Target, a bacterial DUF4280 domain-containing protein: MANYLTTTSTILCPHGGRANLLTSNTKVFANGSPILLASDIHTVIGCPFTLPNGKPSPCIRIEWSAGSTQTSANSRAPLLKNSIGKCYNAENAIQGVAIIANSQMKASAL

Starting binder, a nanobody (VHH): QVQLQESGGGLVQPGGSLRLSCAASGSTSSIIQMGWYRQVPGKERELVATITYNGITYFADSARGRFTISRGNAKNTVYLQMNNLKPEDTAVYYCWSVSYSSRGIITWGQGTQVTVSS

In silico complex, binder last:
């Protein structure tokens, strides 16, 4: 069974910035917290990334692709530990792939 | 244009070690992150480890404490050192890289098989 991501999960950019895990979902919960959807846009706070030329280029948001569940995914699909998040800077350049820390052991689907 | 070549997979006994390598070629100066996913047959891919161009690493909980990730001197090669291997680590291991770009380029390798069995 898949592990759902929730507002209490831990999601980081590859540089240590932390995602704010807001969701438009008010109906579906795992372990007492709302689950996240692929359509959610998650902002990133505290990213210190600099490009190799030294210019600051912090991640500011994560957008979820129709990643490993792409063929069946839609904007309402739940996020899982195997979802792929692209981290972007303010200029819409990819900065890396988001890191999903395992924080949902109690929330594993039964 | 980045090309990735994995190597170092194989058969190993429980408790053993393997070192996977991923060599990048092509436009490698734009690479800002590399890492490893793995896929157990019949399951979705899962993150194993990742490293940024300036050395920041993260590990999945299943890998933490047993695996390490590093880059070679030229920054074009990433290594996954896997110690104390268990049958649950049996999977195809994929290298991947991210290049800085307004178009967001992610490149995947072809994968290398790791089999842990007695």
């Amino acid at each position: 069974m898949a592990n759902y991501l929730t507002t209490t999960s831990t999601i980081l950019c590859p540089h240590g910035g932390r995602a704010n895990l807001l969701t438009s979902n008010t109906k579906v919960f795992a372990n007492g917290s709302p689950i996240l959807l692929a359509s959610d846009i998650h902002t990133v706070i505290g990213c210190p990334f600099t490009l190799p030329n030294g210019k600051p280029s912090p991640c500011i948001r994560i957008e979820w692709s129709a990643g490993s569940t792409q063929t069946s995914a839609n904007s309402r699909a739940p996020l899982l530990k195997n979802s792929i998040g692209k981290c972007y800077n303010a200029e819409n350049a990819i900065q890396g792939v988001a890191i999903i820390a395992n924080s949902q052991m109690k929330a594993s689907a039964l | 244009q980045v090309q990735l070549q994995e190597s170092g997979g194989g058969l190993v006994q429980p408790g053993g070690s393997l070192r996977l390598s991923c060599a990048a070629s092509g436009s490698t100066s734009s690479i800002i992150q590399m890492g490893w996913y793995r896929q157990v047959p019949g399951k979705e891919r899962e993150l194993v480890a990742t490293i940024t161009y300036n050395g920041i690493t993260y590990f999945a909980d299943s890998a933490r404490g047993r695996f390490t990730i590093s880059r070679g001197n030229a920054k074009n090669t990433v290594y996954l050192q896997m110690n104390n291997l268990k049958p649950e680590d049996t999977a195809v291991y994929y290298c991947w890289s991210v290049s800085y770009s307004s178009r967001g380029i992610i490149t995947w390798g072809q994968g290398t098989q790791v089999t842990v069995s007695s």

The site was formed mostly by target loops, around P14 and H15, F49 to P52, and A93 to V97, with strand residues such as K86 and I99 alongside. All three CDRs of the nanobody and part of its framework met this surface. Residues were numbered sequentially along each chain, not by an antibody scheme. All structures and binding effects described here were computed, and none was measured.

In the first trial, I56M was expected to leave the complex essentially unchanged. Binder I56, in CDR2, rested against target H15, and methionine did the same, suggesting that either nonpolar side chain could serve. The starting design was retained.

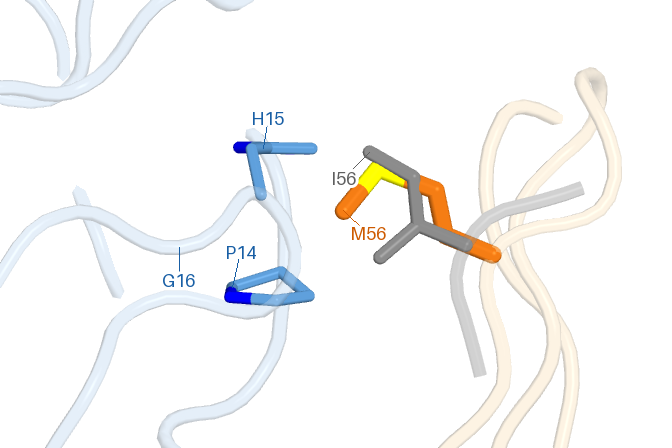
I56M near target P14, H15 and G16, with the old side chain gray, the new one orange and target residues blue. Throughout, dashed lines are the polar contacts of just the one model drawn; the text goes by what most predictions agree on, which may be fewer bonds.

The S101A variant was predicted to preserve affinity. In CDR3, the serine only grazed target A93 and I94, and alanine made no persistent contact. Elsewhere, binder D61 gained a hydrogen bond to target N102, while binder I56 lost its contact with H15. The serine hydroxyl appeared dispensable, but the mutation was not kept.

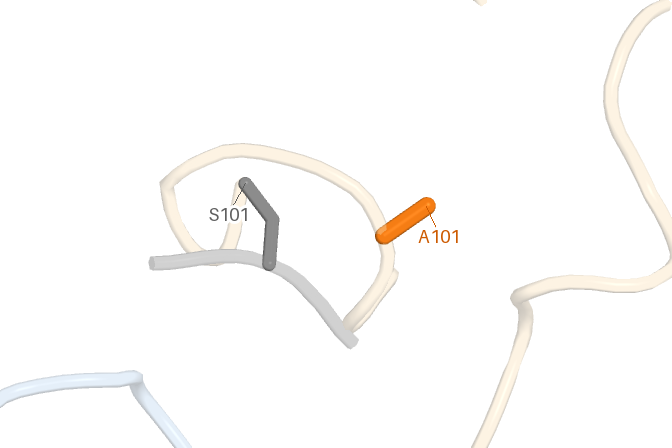
S101A, with the old binder laid onto the new pose and no target residue close enough to draw.

Modelled with the target, the Y53D and I106N variant appeared to be a weaker binder. Y53, in CDR2, had lain against target F49 and P52 and hydrogen-bonded to the backbone of T50 and L51. I106, in CDR3, had contacted target K86 and I94. The variant could not be placed reliably. Both mutations put polar groups where nonpolar surface had packed, so either could have been responsible.

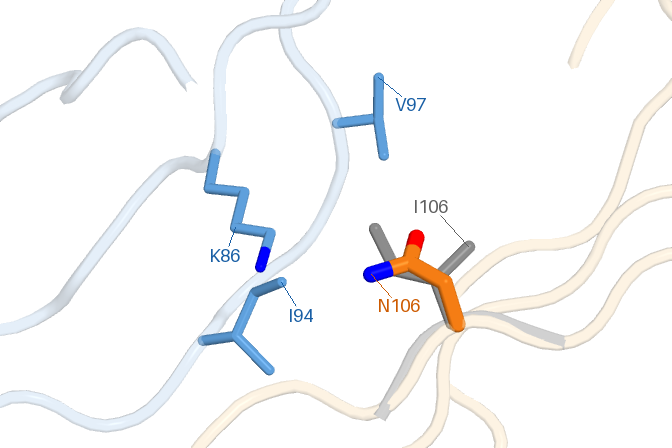
I106N beside target K86, I94 and V97, with the variant laid onto the earlier design's pose.

Following Y53S and Y58R together, the complex was predicted to be less stable. The pair removed two CDR2 aromatic rings, one from the target's F49 to P52 loop and one from target I99. Neither small serine nor charged arginine seemed a good substitute on these nonpolar surfaces, although the binding geometry was uncertain and their effects could not be separated.

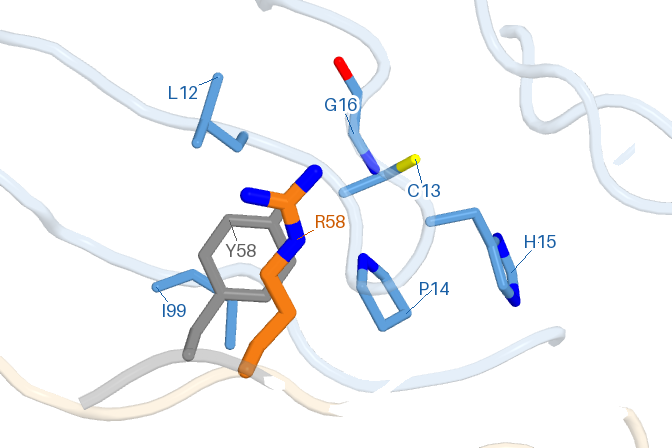
Y58R near target P14, H15 and I99.

Y58V alone was expected to weaken the complex. No dependable arrangement was obtained, but valine is much shorter than tyrosine and may have failed to reach target I99. Nonpolar character alone was apparently insufficient at binder position 58.

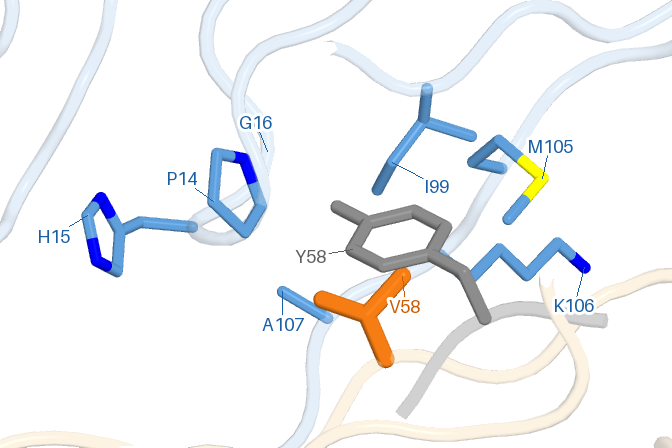
Y58V near target P14, I99 and M105.

The variant combining I32Y and V98A was predicted to have much lower affinity. I32, in CDR1, had fitted against target F49 and Q95, and V98, in CDR3, against target I94 and G96. The new contacts could not be resolved. Tyrosine may have crowded the first site, alanine may have left a gap at the second, or both.

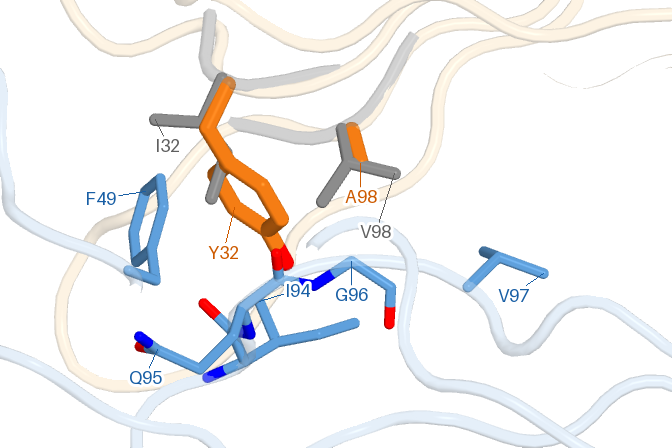
I32Y and V98A near target F49 and I94 to V97, with the variant laid onto the earlier design's pose.

With I56H and Y100W, the modelled nanobody seemed to bind more weakly. Histidine placed a polar ring where isoleucine had met target H15. Tryptophan enlarged a CDR3 side chain that had sat against target L51, A93 and Q95, and it also removed the hydroxyl. The orientation of this variant remained doubtful, and neither mutation could be singled out.

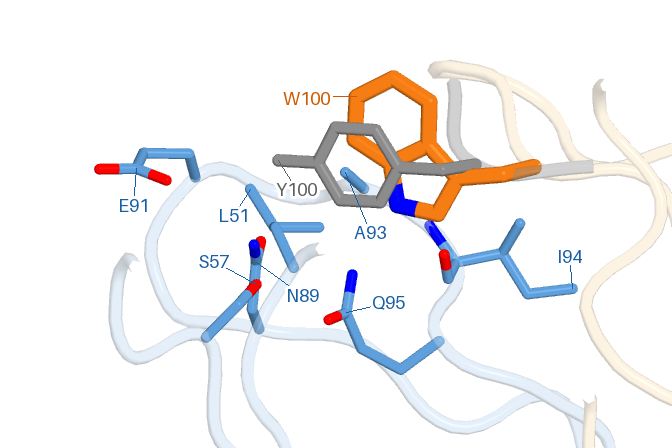
Y100W among target L51, N89, A93 and Q95.

After Q33L and S101L, the computed complex was less stable. Q33, in CDR1, had contacted target P14 and hydrogen-bonded to the backbone of V97, a bond that a leucine side chain cannot form. That was a plausible cause, but no trustworthy structure emerged, and added bulk at binder position 101, near target A93 and I94, may also have mattered.

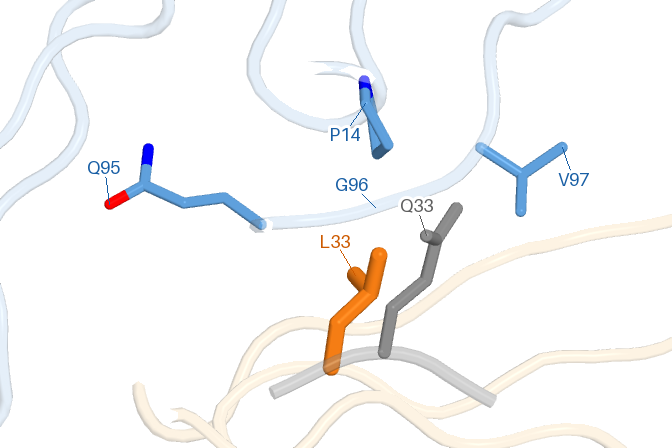
Q33L near target P14, G96 and V97.

Y100R with I106S was expected to weaken the complex greatly. These CDR3 mutations put a charge in place of the ring on target L51, A93 and Q95, and a small polar group in place of the isoleucine on target K86 and I94. Loss of nonpolar packing was a reasonable inference, though the variant had no well-defined position on the target.

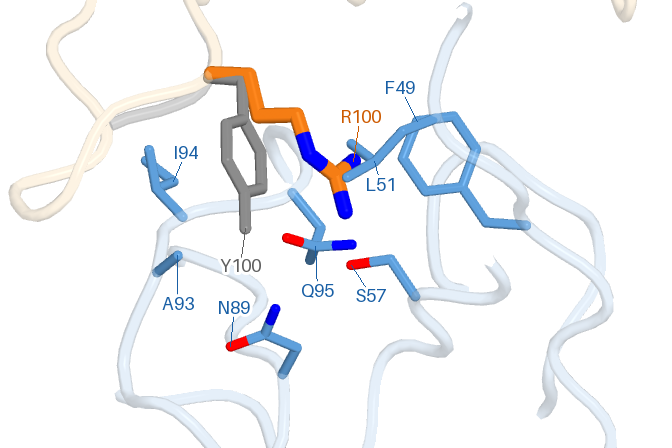
Y100R near target L51, A93 and Q95, with the variant laid onto the earlier design's pose.

The single mutation Y53T was predicted to lower affinity. Its contacts could not be established. Threonine retains a hydroxyl but has little of tyrosine's reach, so it probably could not both cover target F49 and P52 and bond to the backbone between them.

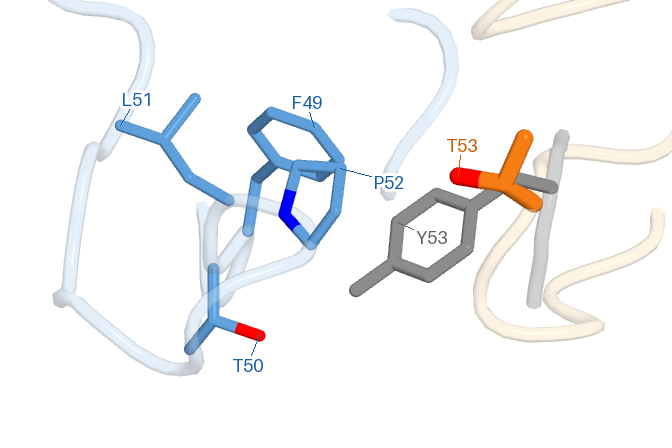
Y53T beside target F49, T50, L51 and P52.

In the model, the I56D variant appeared to be a far weaker binder. How it would sit on the target was unclear. Since methionine had been tolerated here, the likely problem was the short, charged aspartate, which offers little packing surface to target H15 and is costly to shield from water.

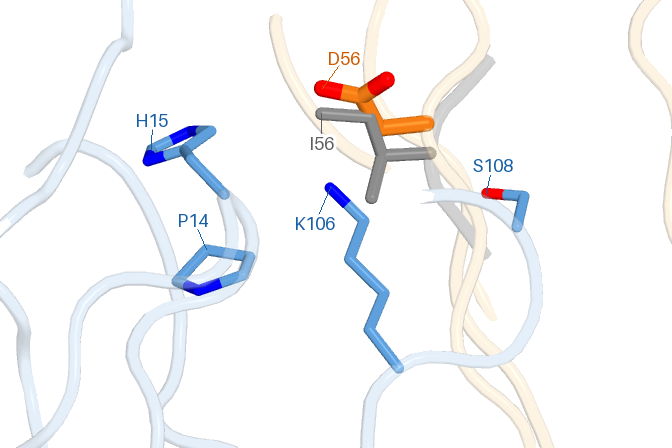
I56D near target P14 and H15.

Following Y53M, the complex was predicted to be much less stable, and no convincing geometry was found. Methionine is sizeable and nonpolar, but lacks a flat ring and a hydroxyl. Together with the threonine result, this suggested that the target's F49 to P52 loop favored tyrosine's combination of shape and hydrogen bonding.

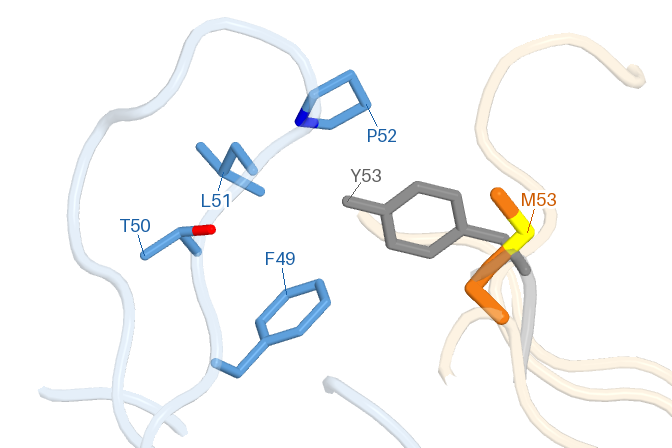
Y53M beside target F49, T50, L51 and P52.

Y58W was expected to strengthen the complex. Tryptophan kept the contact with target I99, and binder Q33 gained one with target G96. The broader ring plausibly covered more nonpolar surface, consistent with the earlier loss on shrinking this residue to valine. This variant became the best design so far, and Y58W was carried forward.

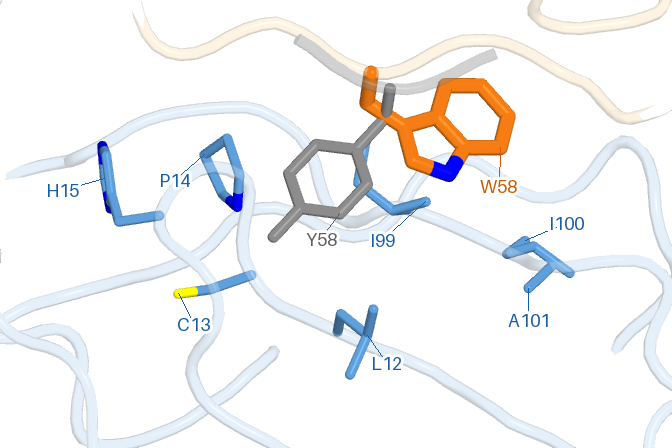
Y58W near target P14, H15, I99 and I100.

On that background, T52L with Y100A was predicted to preserve affinity. In CDR2, leucine added target P14 to the H15 contact made by threonine. Alanine only brushed target I94, giving up tyrosine's packing on L51, A93 and Q95 and its hydrogen bond, in this background, to N89.

The nanobody also shifted. Binder I32 moved from target F49 to I94, V98 reached target V97, and R103 formed a salt bridge with target E63, while Q33 left target P14 and G96. Gains and losses may have balanced, and the pair was not kept.

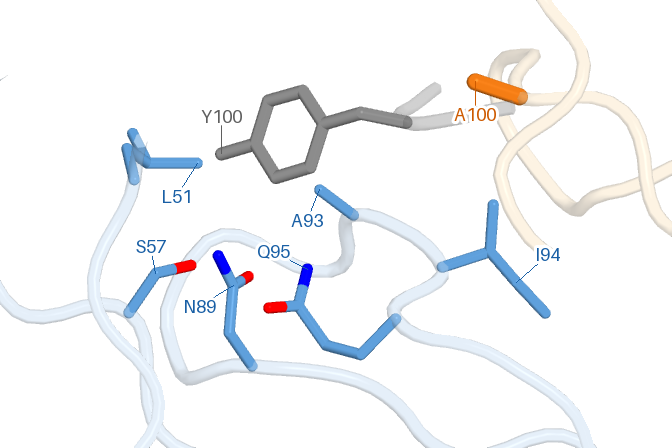
Y100A near target L51, N89, A93 and I94.

The S102Y variant, modelled with the target, seemed to be a stronger binder. The CDR3 serine had scarcely reached target N92 and A93, whereas tyrosine lay against N92. Binder R103 gained a main-chain hydrogen bond with N92, while binder G104 lost a backbone bond to target K86. The ring may have helped seat CDR3 along this target loop. S102Y joined Y58W in the best design so far.

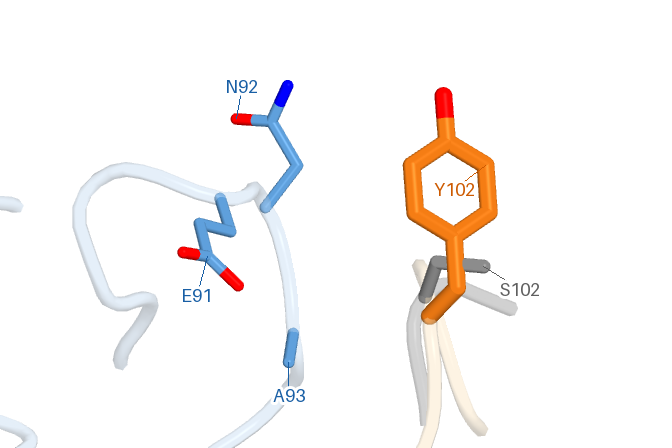
S102Y beside target E91, N92 and A93.

After Y102S and I105A, the complex was predicted to be less stable. The restored serine had no lasting target contact, and the hydrogen bonds from binder Y100 to target N89 and from binder R103 to target N92 disappeared, although binder I106 gained contact with target I94. Position 105 of CDR3 was marginal to the interface with either side chain. The reversion was therefore the likelier cause, in line with the preceding trial, and the pair was discarded.

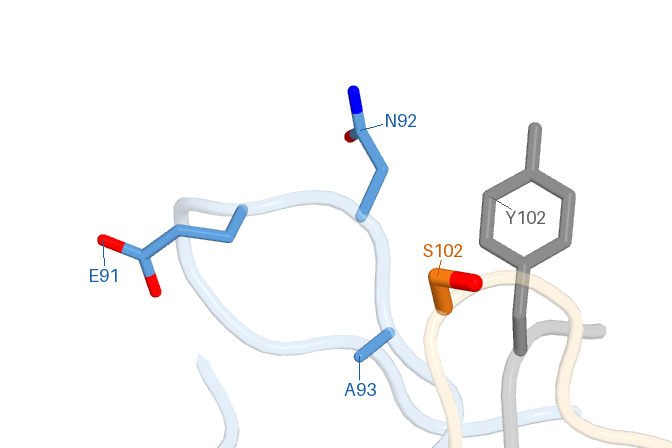
Y102S, paired with I105A, beside target E91, N92 and A93.

I56Q with Y102S was expected to weaken the complex greatly. Serine again gave up the packing on target N92, the same hydrogen bonds were lost, and binder I106 again met target I94. The main-chain bond between binder S101 and target I94 also vanished. Glutamine, like isoleucine in this background, only skimmed target P14 and H15, so its contacts did not explain the larger drop. Neither mutation was kept.

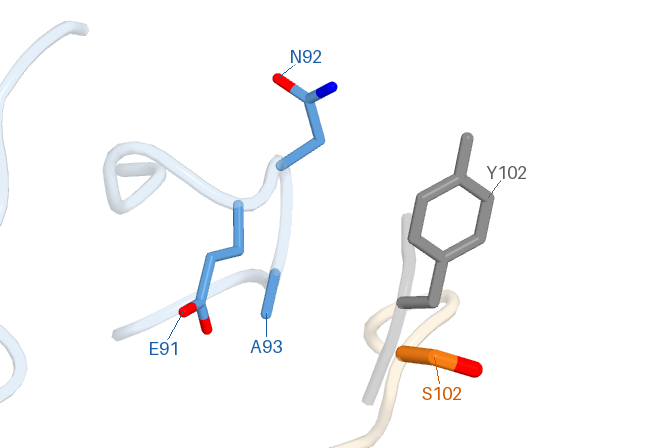
Y102S, paired with I56Q, beside target E91, N92 and A93.

The variant combining I56M and W96M was predicted to enhance affinity. M56 settled against target H15, which isoleucine had only grazed, and M96, at the base of CDR3, kept tryptophan's contact with target V97. Flexible methionines may have fitted these surfaces more easily. I56M had been neutral in the starting design, but neither mutation was tested alone on this background, so the gain belonged to the pair. Both were kept.

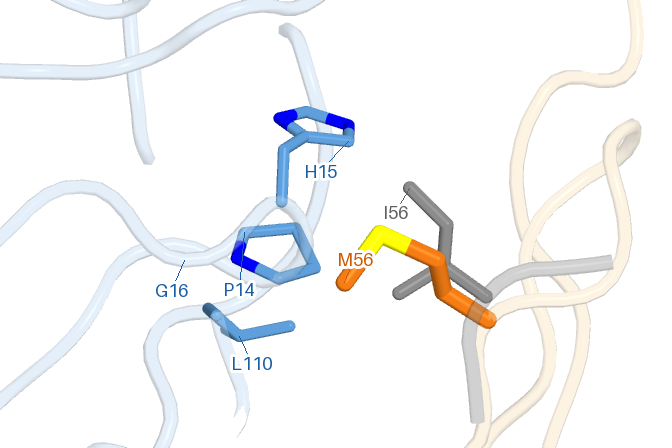
I56M near target P14, H15 and G16.

The best design overall carried I56M, Y58W, W96M and S102Y. It was predicted to bind far better than the starting nanobody, with a confidently modelled interface.

Final sequence: QVQLQESGGGLVQPGGSLRLSCAASGSTSSIIQMGWYRQVPGKERELVATITYNGMTWFADSARGRFTISRGNAKNTVYLQMNNLKPEDTAVYYCMSVSYSYRGIITWGQGTQVTVSS

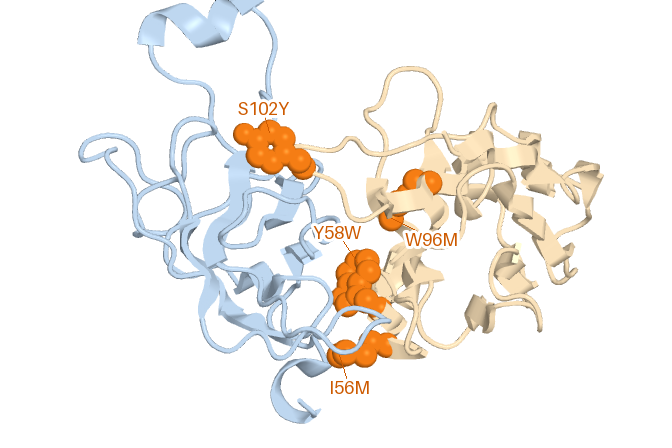
The final complex, with the target pale blue, the binder pale orange and side chains that differ from the start as orange spheres.

For this target, the predictions favored aromatic side chains at three binder positions: tyrosine at 53, packing and hydrogen-bonding along target F49 to P52; tryptophan at 58, on target I99 and M105; and tyrosine at 102, against target N92. They also favored a nonpolar residue at 56 beside target H15, and accepted methionine at 96 on target V97.

Binder I32, V98 and I106 supplied further nonpolar packing, and Q33 bonded to the backbone of target V97, although these were only mutated in pairs. Y100 contacted target L51, A93 and N89, but could be replaced without predicted loss in a shifted complex carrying T52L. In the final model, binder S101 and R103 made main-chain bonds to target I94 and N92, and R103 paired with target E63 despite lying near the like-charged R61. Framework Y37 and W108 covered target I84.

The predictions disfavored every replacement tried for Y53, a small residue at 58, aspartate at 56 and a return to serine at 102. More tentatively, they argued against exchanging the nonpolar packing residues for polar or charged ones.